# Reshaping an antibody interface on a staphylococcal transcriptional regulator

The target was an Lrp/AsnC family transcriptional regulator from Staphylococcus, possibly a single domain of it, and the binder was an antibody Fv. All structures and binding outcomes here were computed, with no affinity measurements behind them.

Target sequence: MPAVRERINKLKDSGIIKNYTIDIDYSALGYDIDIIIEIVIKNNLYKDFKTFIAEQSHVAFCYRISGDSCFLFKARFKTMQDVETFIDILQKYGHTKTHFIFSETV

Starting design: VH: EVQLVESGGGVVQPGGSLRLSCVASGFDFSTKNMNWVRQAPGKGLEWVAFVGAVGGEKYYAESVRGRFTISRDDSKNTVFLQMDSLRPEDTAIYYCAKLLMPNFPVENPTYDHHWGQGTLVTVSS VL: QSALTQPASVSGSPGQSITISCTGTSSNIGGYNYVSWYRQHPGEAPKAIIFDGKPVDSGISNRFSGSKFGNTASLTISGLQAEDEADYYCAARGPNESVLFGGGTKVTVL

The predicted pose of the binder on its target:
């Protein structure tokens, strides 16, 4: 197995392997509410929005997308009140479309 | 002009309590995660507590867990630190801070780092 | 005991360049974590100077720069001046929204 370890290290040193991650059961941590949000950013708030989203630990990912919306992102919450607070804050940056995730099919 | 102004420090006996306040101005407080960071005399910086802008989640250093409580009041642009069961090792200058700590790569972020002047807490017999 | 390791002190003569190291692990500096650098003059609050290798605003001299490789971040001060004499702290994200600070480095200008 030394050859496998050396090969993995070479991939990490070259930057092909960026990081190691884990797959967390967030429902077991109390995060029972998953949402997908699309947002159209107002005026010149792109930089501020990207910084805000990047600092939110419960945001799973955020993509710049084509079409009518500017960004699409996934977030996890413990309570519906937290979702409402988050949506209210997002109104400072733009107009949102919120999609509740009922289940993960794959 | 961005300002973070801490208050509520003082001298207290071991086992006593203090409540620190930090009033923010000059930025959109309601969207910012806030921290308390302390510095014992002649020592380095130690992170103490965090309160999130969204959902109000709270996290604490192990050294203060169960004894300190962070909270925020967005209508007053204020962060609080309730300190109970104080020990001599809690003696420090306590800073309120906004720190830029992204969870994801972000290109050209808004550089939003702010520190208050600090408030001194002395715990001694 | 700091989670991030810095040298206790670094010294240099006016006009020289110095480098302060900050070593962590693959779970903080070696990961996606951005490294911040703070300068603290005696009797003052810390002030952010570098985020992700760049000055945080136009008030920070271009003489300050940062870099990161593997589990080690570095702060370089070129053209050392008397006003650079201060304590310097690195910081990175830790678990559960925590912030990991280095133990601090005292910079002395000879």
């Amino acid at each position: 197995m030394p050859a496998v370890r050396e090969r993995i290290n070479k991939l990490k040193d070259s930057g092909i392997i960026k990081n190691y991650t884990i797959d967390i059961d967030y429902s077991a941590l109390g995060y029972d509410i998953d949402i997908i949000i699309e947002i159209v950013i107002k005026n010149n708030l792109y930089k501020d929005f990207k910084t805000f989203i990047a600092e939110q630990s419960h945001v799973a990912f955020c993509y710049r997308i084509s079409g009518d919306s500017c960004f699409l992102f996934k977030a996890r919450f413990k309570t519906m009140q937290d979702v409402e607070t988050f949506i209210d804050i997002l109104q400072k940056y733009g107009h949102t479309k919120t999609h509740f995730i009922f289940s993960e099919t794959v | 002009e961005v300002q973070l102004v801490e208050s509520g420090g003082g001298v207290v006996q071991p086992g006593g309590s203090l409540r620190l306040s930090c009033v923010a101005s000059g930025f959109d407080f309601s969207t910012k995660n806030m921290n308390w960071v302390r510095q014992a005399p002649g020592k380095g910086l130690e992170w103490v507590a965090f309160v999130g802008a969204v959902g109000g989640e709270k996290y604490y250093a192990e050294s203060v867990r169960g004894r300190f409580t962070i909270s925020r009041d967005d209508s007053k642009n204020t962060v609080f630190l309730q300190m109970d069961s104080l020990r001599p090792e809690d003696t420090a200058i306590y800073y309120c801070a906004k720190l830029l700590m992204p969870n994801f790569p972000v290109e050209n972020p808004t550089y939003d780092h702010h520190w208050g002047q600090g408030t001194l807490v002395t715990v001694s017999s | 005991q700091s989670a991030l390791t810095q040298p206790a002190s670094v010294s240099g003569s006016p006009g020289q360049s110095i480098t302060i190291s900050c070593t962590g692990t693959s779970s903080n500096i070696g990961g996606y974590n951005y490294v911040s650098w703070y300068r603290q003059h005696p009797g003052e609050a810390p002030k952010a100077i570098i985020f992700d290798g760049k000055p945080v605003d136009s008030g920070i001299s271009n003489r300050f720069s940062g870099s990161k490789f593997g589990n080690t971040a570095s702060l370089t001060i070129s053209g050392l001046q008397a006003e650079d004499e201060a304590d310097y702290y690195c910081a990175a994200r830790g678990p559960n929204e925590s912030v990991l600070f280095g133990g601090g480095t005292k910079v002395t200008v000879l």

H: and L: mark the antibody's heavy and light chains, and residues without a prefix belong to the target. Numbering runs sequentially along each chain.

In the starting model, the heavy chain made most of the contacts. CDR-H3 lay along the target helix running from Lys47 to Glu55, with H:Lys98 forming a salt bridge to Glu55 and H:Phe104 resting against Ala54, Val59, Ala60 and Phe61. In CDR-H1, H:Asp28 and H:Ser30 engaged Lys92 on another helix, while H:Thr31 leaned on Phe52 and Ile89. CDR-H2 reached Ser57, His58 and Phe86, and the light chain touched Asn19 and Ser57.

A script chose the swaps. Each mutant was built on the best design so far, called the parent sequence, and compared with it.

1. H:Ala53Val was predicted to improve binding. In CDR-H2, the alanine had only grazed Ile89, whereas valine packed against both Ile89 and Phe52. Its neighbor H:Val54 also gained contact with Asp82. The branched side chain probably filled space against a hydrophobic patch that a lone methyl group could hardly reach. This mutant became the parent sequence.

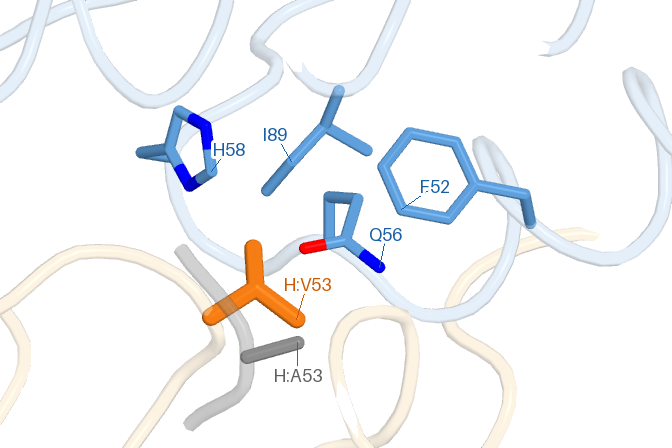
H:Ala53Val beside Phe52, Gln56, His58 and Ile89, with the old side chain in gray, the new one in orange and target residues in blue. In every panel, a dashed line is a polar contact in that particular model; the text goes by what most predictions agree on, which may be fewer bonds.

2. H:Lys98Asp was computed to be unfavorable. The lysine at the base of CDR-H3 had paired with Glu55, but aspartate made no lasting contact with the target. H:Phe104 picked up Cys62, evidently too little to compensate. Losing the salt bridge and bringing a negative charge near a glutamate likely explained the result, and the lysine stayed.

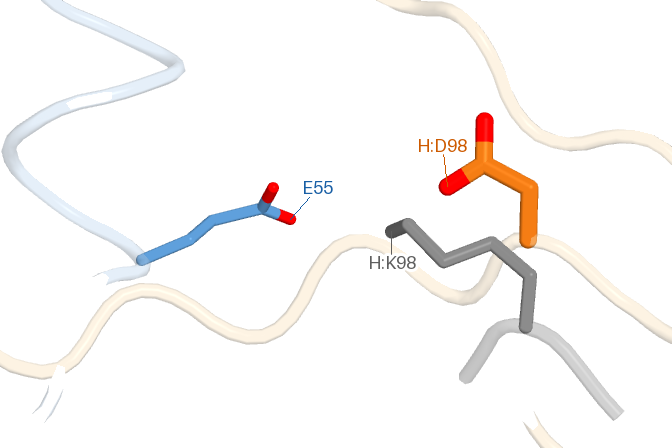
H:Lys98Asp shown with the target's Glu55.

3. With H:Asn33Asp, the design was expected to be a weaker binder. This CDR-H1 asparagine had hydrogen bonded to the backbone of Glu55, a residue the aspartate merely brushed. H:Glu57 also lost its hydrogen bonds to Tyr31 and Ser57. Although the two side chains are similar in shape, an amide can donate a hydrogen bond to a backbone carbonyl and a charged carboxylate cannot. That difference, along with the added charge near Glu55, may account for the loss. The swap was dropped.

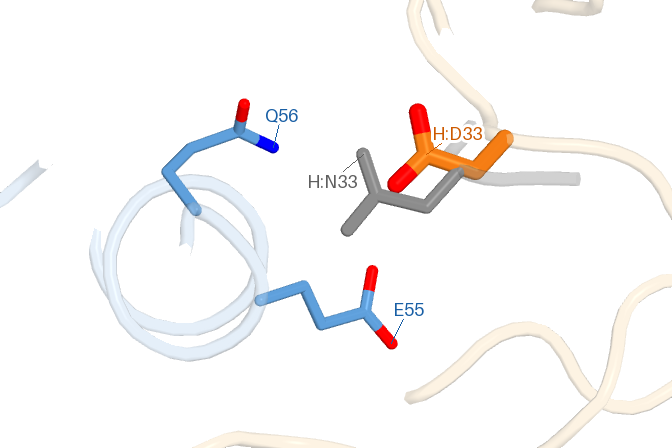
H:Asn33Asp next to Glu55 and Gln56.

4. H:Pro102Leu came out as favorable in the calculations. In the parent sequence, this CDR-H3 proline made only glancing contact with Ala54 and Glu55. Leucine settled against Ala54, and nearby H:Phe104 gained packing on Phe61. Alanine's small side chain leaves room on a helix surface, which the longer leucine plausibly covered, though removing proline's backbone constraint could also have helped. The swap was carried forward.

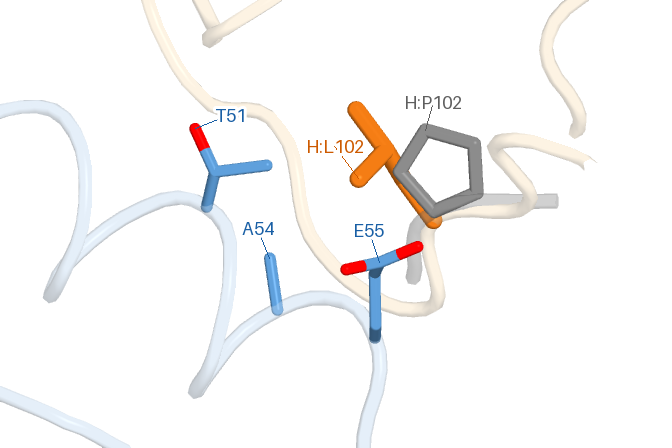
H:Pro102Leu alongside Thr51, Ala54 and Glu55.

5. The double swap H:Gly56Ser/L:Glu97Thr was predicted to give a stronger binder. In CDR-H2, glycine had scarcely reached Asp82, while serine hydrogen bonded to it and packed against Lys78. In CDR-L3, threonine gave up the glutamate's hydrogen bond to Ser57. Elsewhere, H:Val53 added contact with Phe86 and H:Glu57 with Tyr31, while H:Asn103 lost its packing on Ser57. A hydroxyl is a natural partner for a carboxylate, but this mutant alone could not separate the two swaps. Both entered the parent sequence.

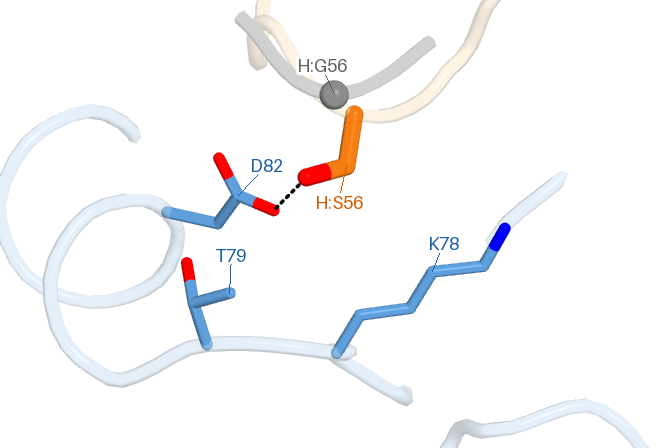
H:Gly56Ser near Lys78, Thr79 and Asp82.

6. H:Gly52Asp/L:Arg93Lys left predicted binding about the same. The CDR-H2 glycine had no stable target contact, and aspartate added a hydrogen bond to His58. In CDR-L3, neither arginine nor lysine engaged the target. H:Val53 gained packing on Gln56, but H:Ser56 lost its contact with Lys78, and hydrogen bonds from H:Tyr59 to Tyr31 and from H:Asn103 to the Ala54 backbone disappeared. Gains and losses may have canceled. Neither swap was kept.

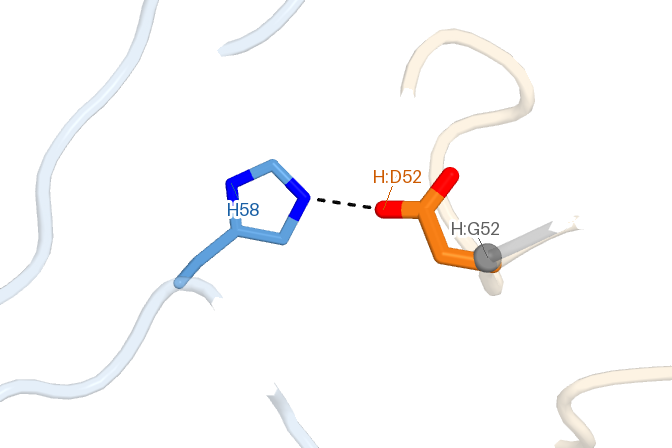
H:Gly52Asp shown with the target's His58.

7. On its own, L:Arg93Lys was computed to be neutral. Neither side chain made steady contact with the target, so exchanging one positive residue for another presumably had little to disturb. The arginine remained.

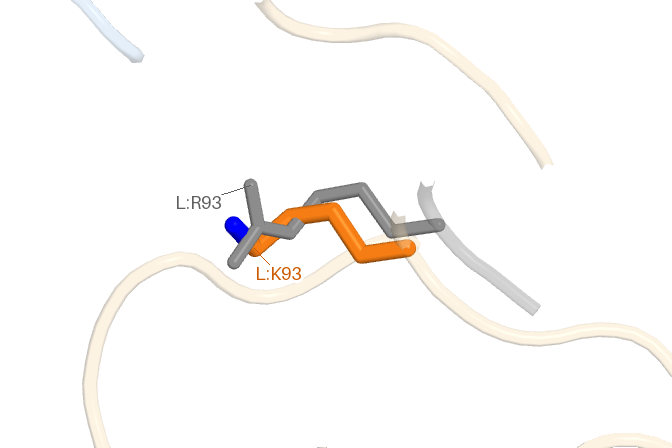
L:Arg93Lys, with no target residue close enough to be drawn.

8. H:Gly52Asp alone likewise made no clear difference to expected binding. Aspartate again bonded to His58, and H:Glu57 now packed on that histidine. The same losses returned at H:Ser56, H:Tyr59 and H:Asn103, tying them to the heavy-chain swap. Making room for the new bond seemed to cost about as much as it offered, and glycine was retained.

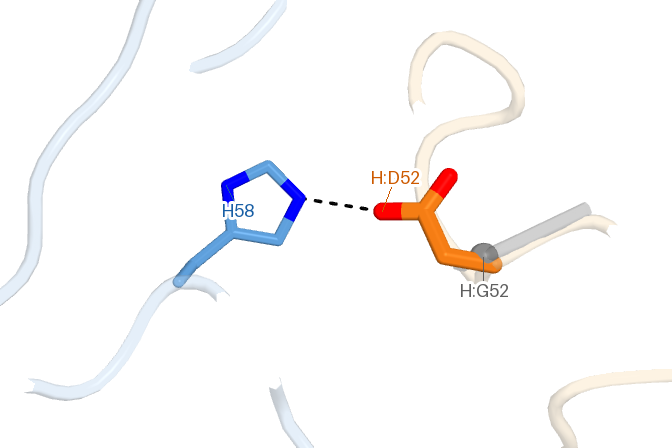
The single swap H:Gly52Asp beside His58.

9. For H:Asn103Arg, predicted binding was essentially unchanged. The CDR-H3 asparagine had hydrogen bonded to the backbone of Ala54 and Glu55. Arginine reached farther, to the backbone of Gln56, Ser57 and Val59, and packed on Ser57, while H:Ser56 lost contact with Lys78. Both residues formed the same main-chain hydrogen bond with Ala54. The side chain apparently traded one set of partners for another, and the swap was not adopted.

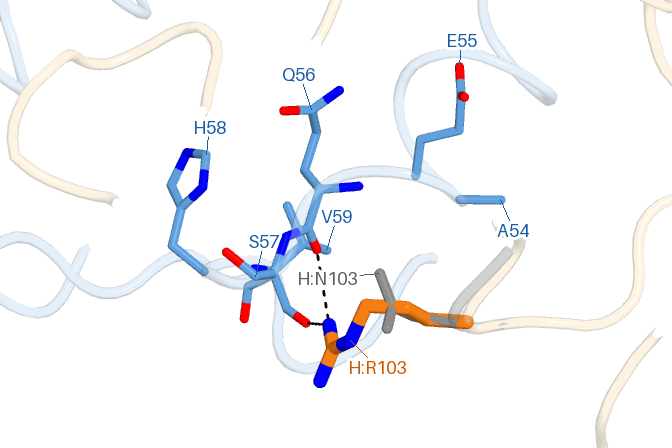
H:Asn103Arg along the target stretch from Ala54 to Val59.

10. H:Asn103Met was also computed to be neutral. Methionine replaced the side-chain hydrogen bonds with packing on Glu55 and Ser57, and the main-chain bond to Ala54 survived. H:Glu57 gained contact with His58, as did H:Val106 with Ala54. That a nonpolar residue served about as well suggested the asparagine's side-chain bonds were replaceable. The parent sequence stood.

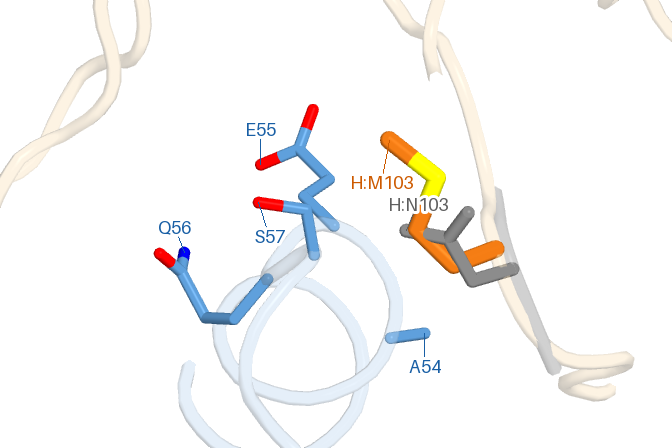
H:Asn103Met beside Ala54, Glu55, Gln56 and Ser57.

11. The reversal L:Thr97Glu had little effect on predicted binding. Threonine had hardly touched Ser57, whereas glutamate hydrogen bonded to it and packed against it, and H:Asn103 regained contact there too. These interactions seemed to be worth little, perhaps because water can satisfy the same groups. Since this mutant still carried H:Ser56, it pointed to that serine as the likely source of the gain in mutant 5. Threonine stayed.

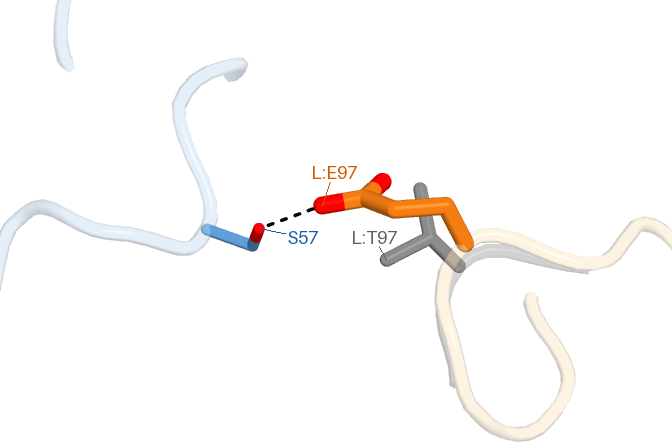
L:Thr97Glu shown with the target's Ser57.

12. H:Ser30Thr was expected to bind much like the parent sequence. Both residues offered a hydroxyl from CDR-H1 to Lys92, and threonine's extra methyl group found no new partner. Serine was kept.

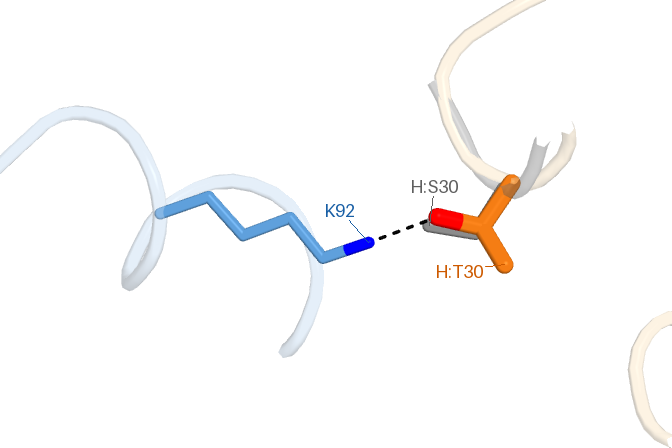
H:Ser30Thr next to Lys92.

13. H:Thr110Ser neither improved nor impaired computed binding to any clear degree. Serine preserved this CDR-H3 position's hydrogen bond to Asp48, its backbone bond to Thr51 and its packing on Thr51. The methyl group therefore looked dispensable, but with nothing gained, threonine remained.

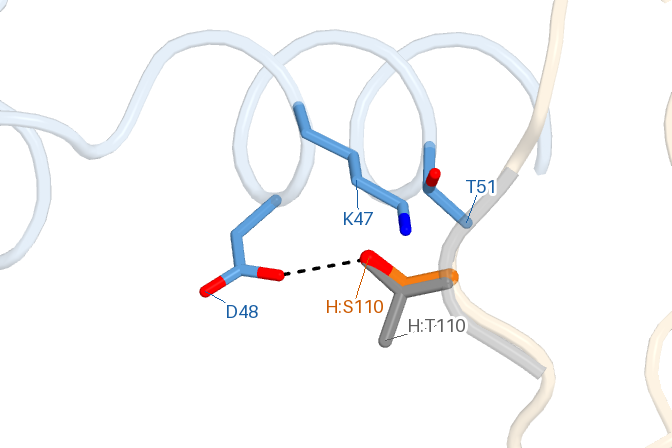
H:Thr110Ser near Lys47, Asp48 and Thr51.

14. Predicted binding held roughly level with H:Glu57Asp. The CDR-H2 glutamate had hydrogen bonded to Tyr31 and Ser57 and packed on Tyr31, while the shorter aspartate only skimmed Ser57 and His58. Meanwhile, H:Ser56 gained a backbone hydrogen bond to Asp82, H:Asn103 packed on Ser57, and H:Phe104 exchanged Ala60 and Phe61 for Ile53. These shifts may have offset the loss, though the contacts did not settle the question. The swap was set aside.

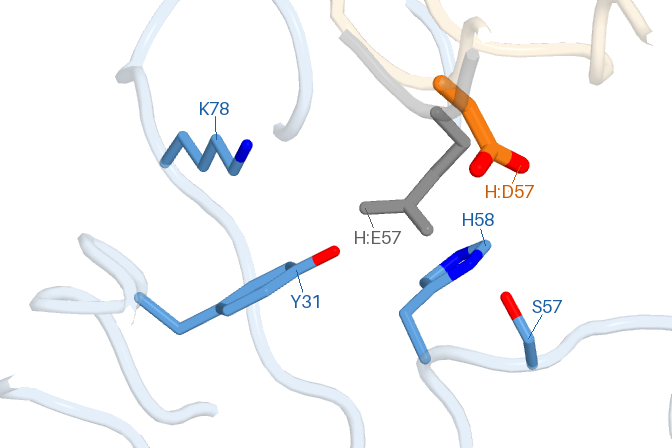
H:Glu57Asp among Tyr31, Ser57, His58 and Lys78.

15. H:Asn103Lys was computed to be on a par with the parent sequence. Lysine bonded to the backbone of Ser57 and Val59 in place of the asparagine's side-chain partners, Ala54 and Glu55. As with arginine and methionine, the main-chain bond to Ala54 persisted, which may explain why such different side chains were tolerated. Asparagine was retained.

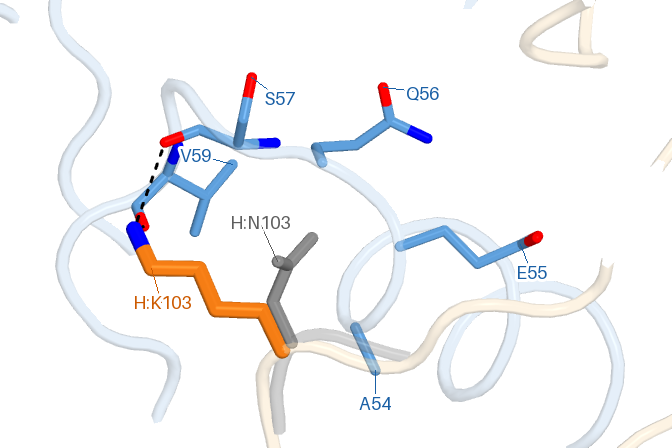
H:Asn103Lys beside Ala54, Glu55, Gln56, Ser57 and Val59.

The best design overall was mutant 5, carrying H:Ala53Val/H:Gly56Ser/H:Pro102Leu/L:Glu97Thr. It was predicted to bind far better than the starting design, and its interface was modelled with confidence.

Final design: VH: EVQLVESGGGVVQPGGSLRLSCVASGFDFSTKNMNWVRQAPGKGLEWVAFVGVVGSEKYYAESVRGRFTISRDDSKNTVFLQMDSLRPEDTAIYYCAKLLMLNFPVENPTYDHHWGQGTLVTVSS VL: QSALTQPASVSGSPGQSITISCTGTSSNIGGYNYVSWYRQHPGEAPKAIIFDGKPVDSGISNRFSGSKFGNTASLTISGLQAEDEADYYCAARGPNTSVLFGGGTKVTVL

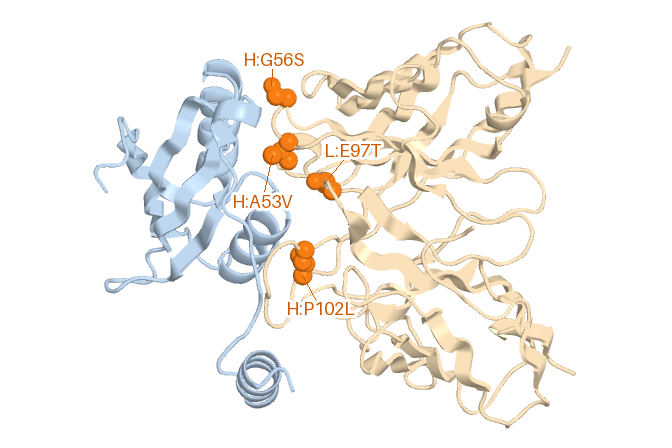
The final complex, with the target in pale blue, the binder in pale orange and the side chains that differ from the start as orange spheres.

For this target, the predictions favored filling out contacts with its helices. That meant a branched hydrophobic side chain at H:53 against Phe52, Phe86 and Ile89, leucine at H:102 over Ala54, and probably a small hydroxyl at H:56 facing Asp82. Around Glu55, they favored a positive charge at H:98 and an amide at H:33. Aspartate was the residue to avoid at both positions.

H:Phe104 against Ala54 and Val59 to Phe61, and H:Asp28 paired with Lys92, also formed part of the modelled interface, though neither was swapped. Serine or threonine served equally at H:30 and H:110, and H:103 accepted varied side chains while keeping its main-chain bond to Ala54. Extra hydrogen bonds to Ser57 or His58 brought no clear predicted gain, so the models favored preserving the polar contacts at Glu55 and tightening the packing nearby.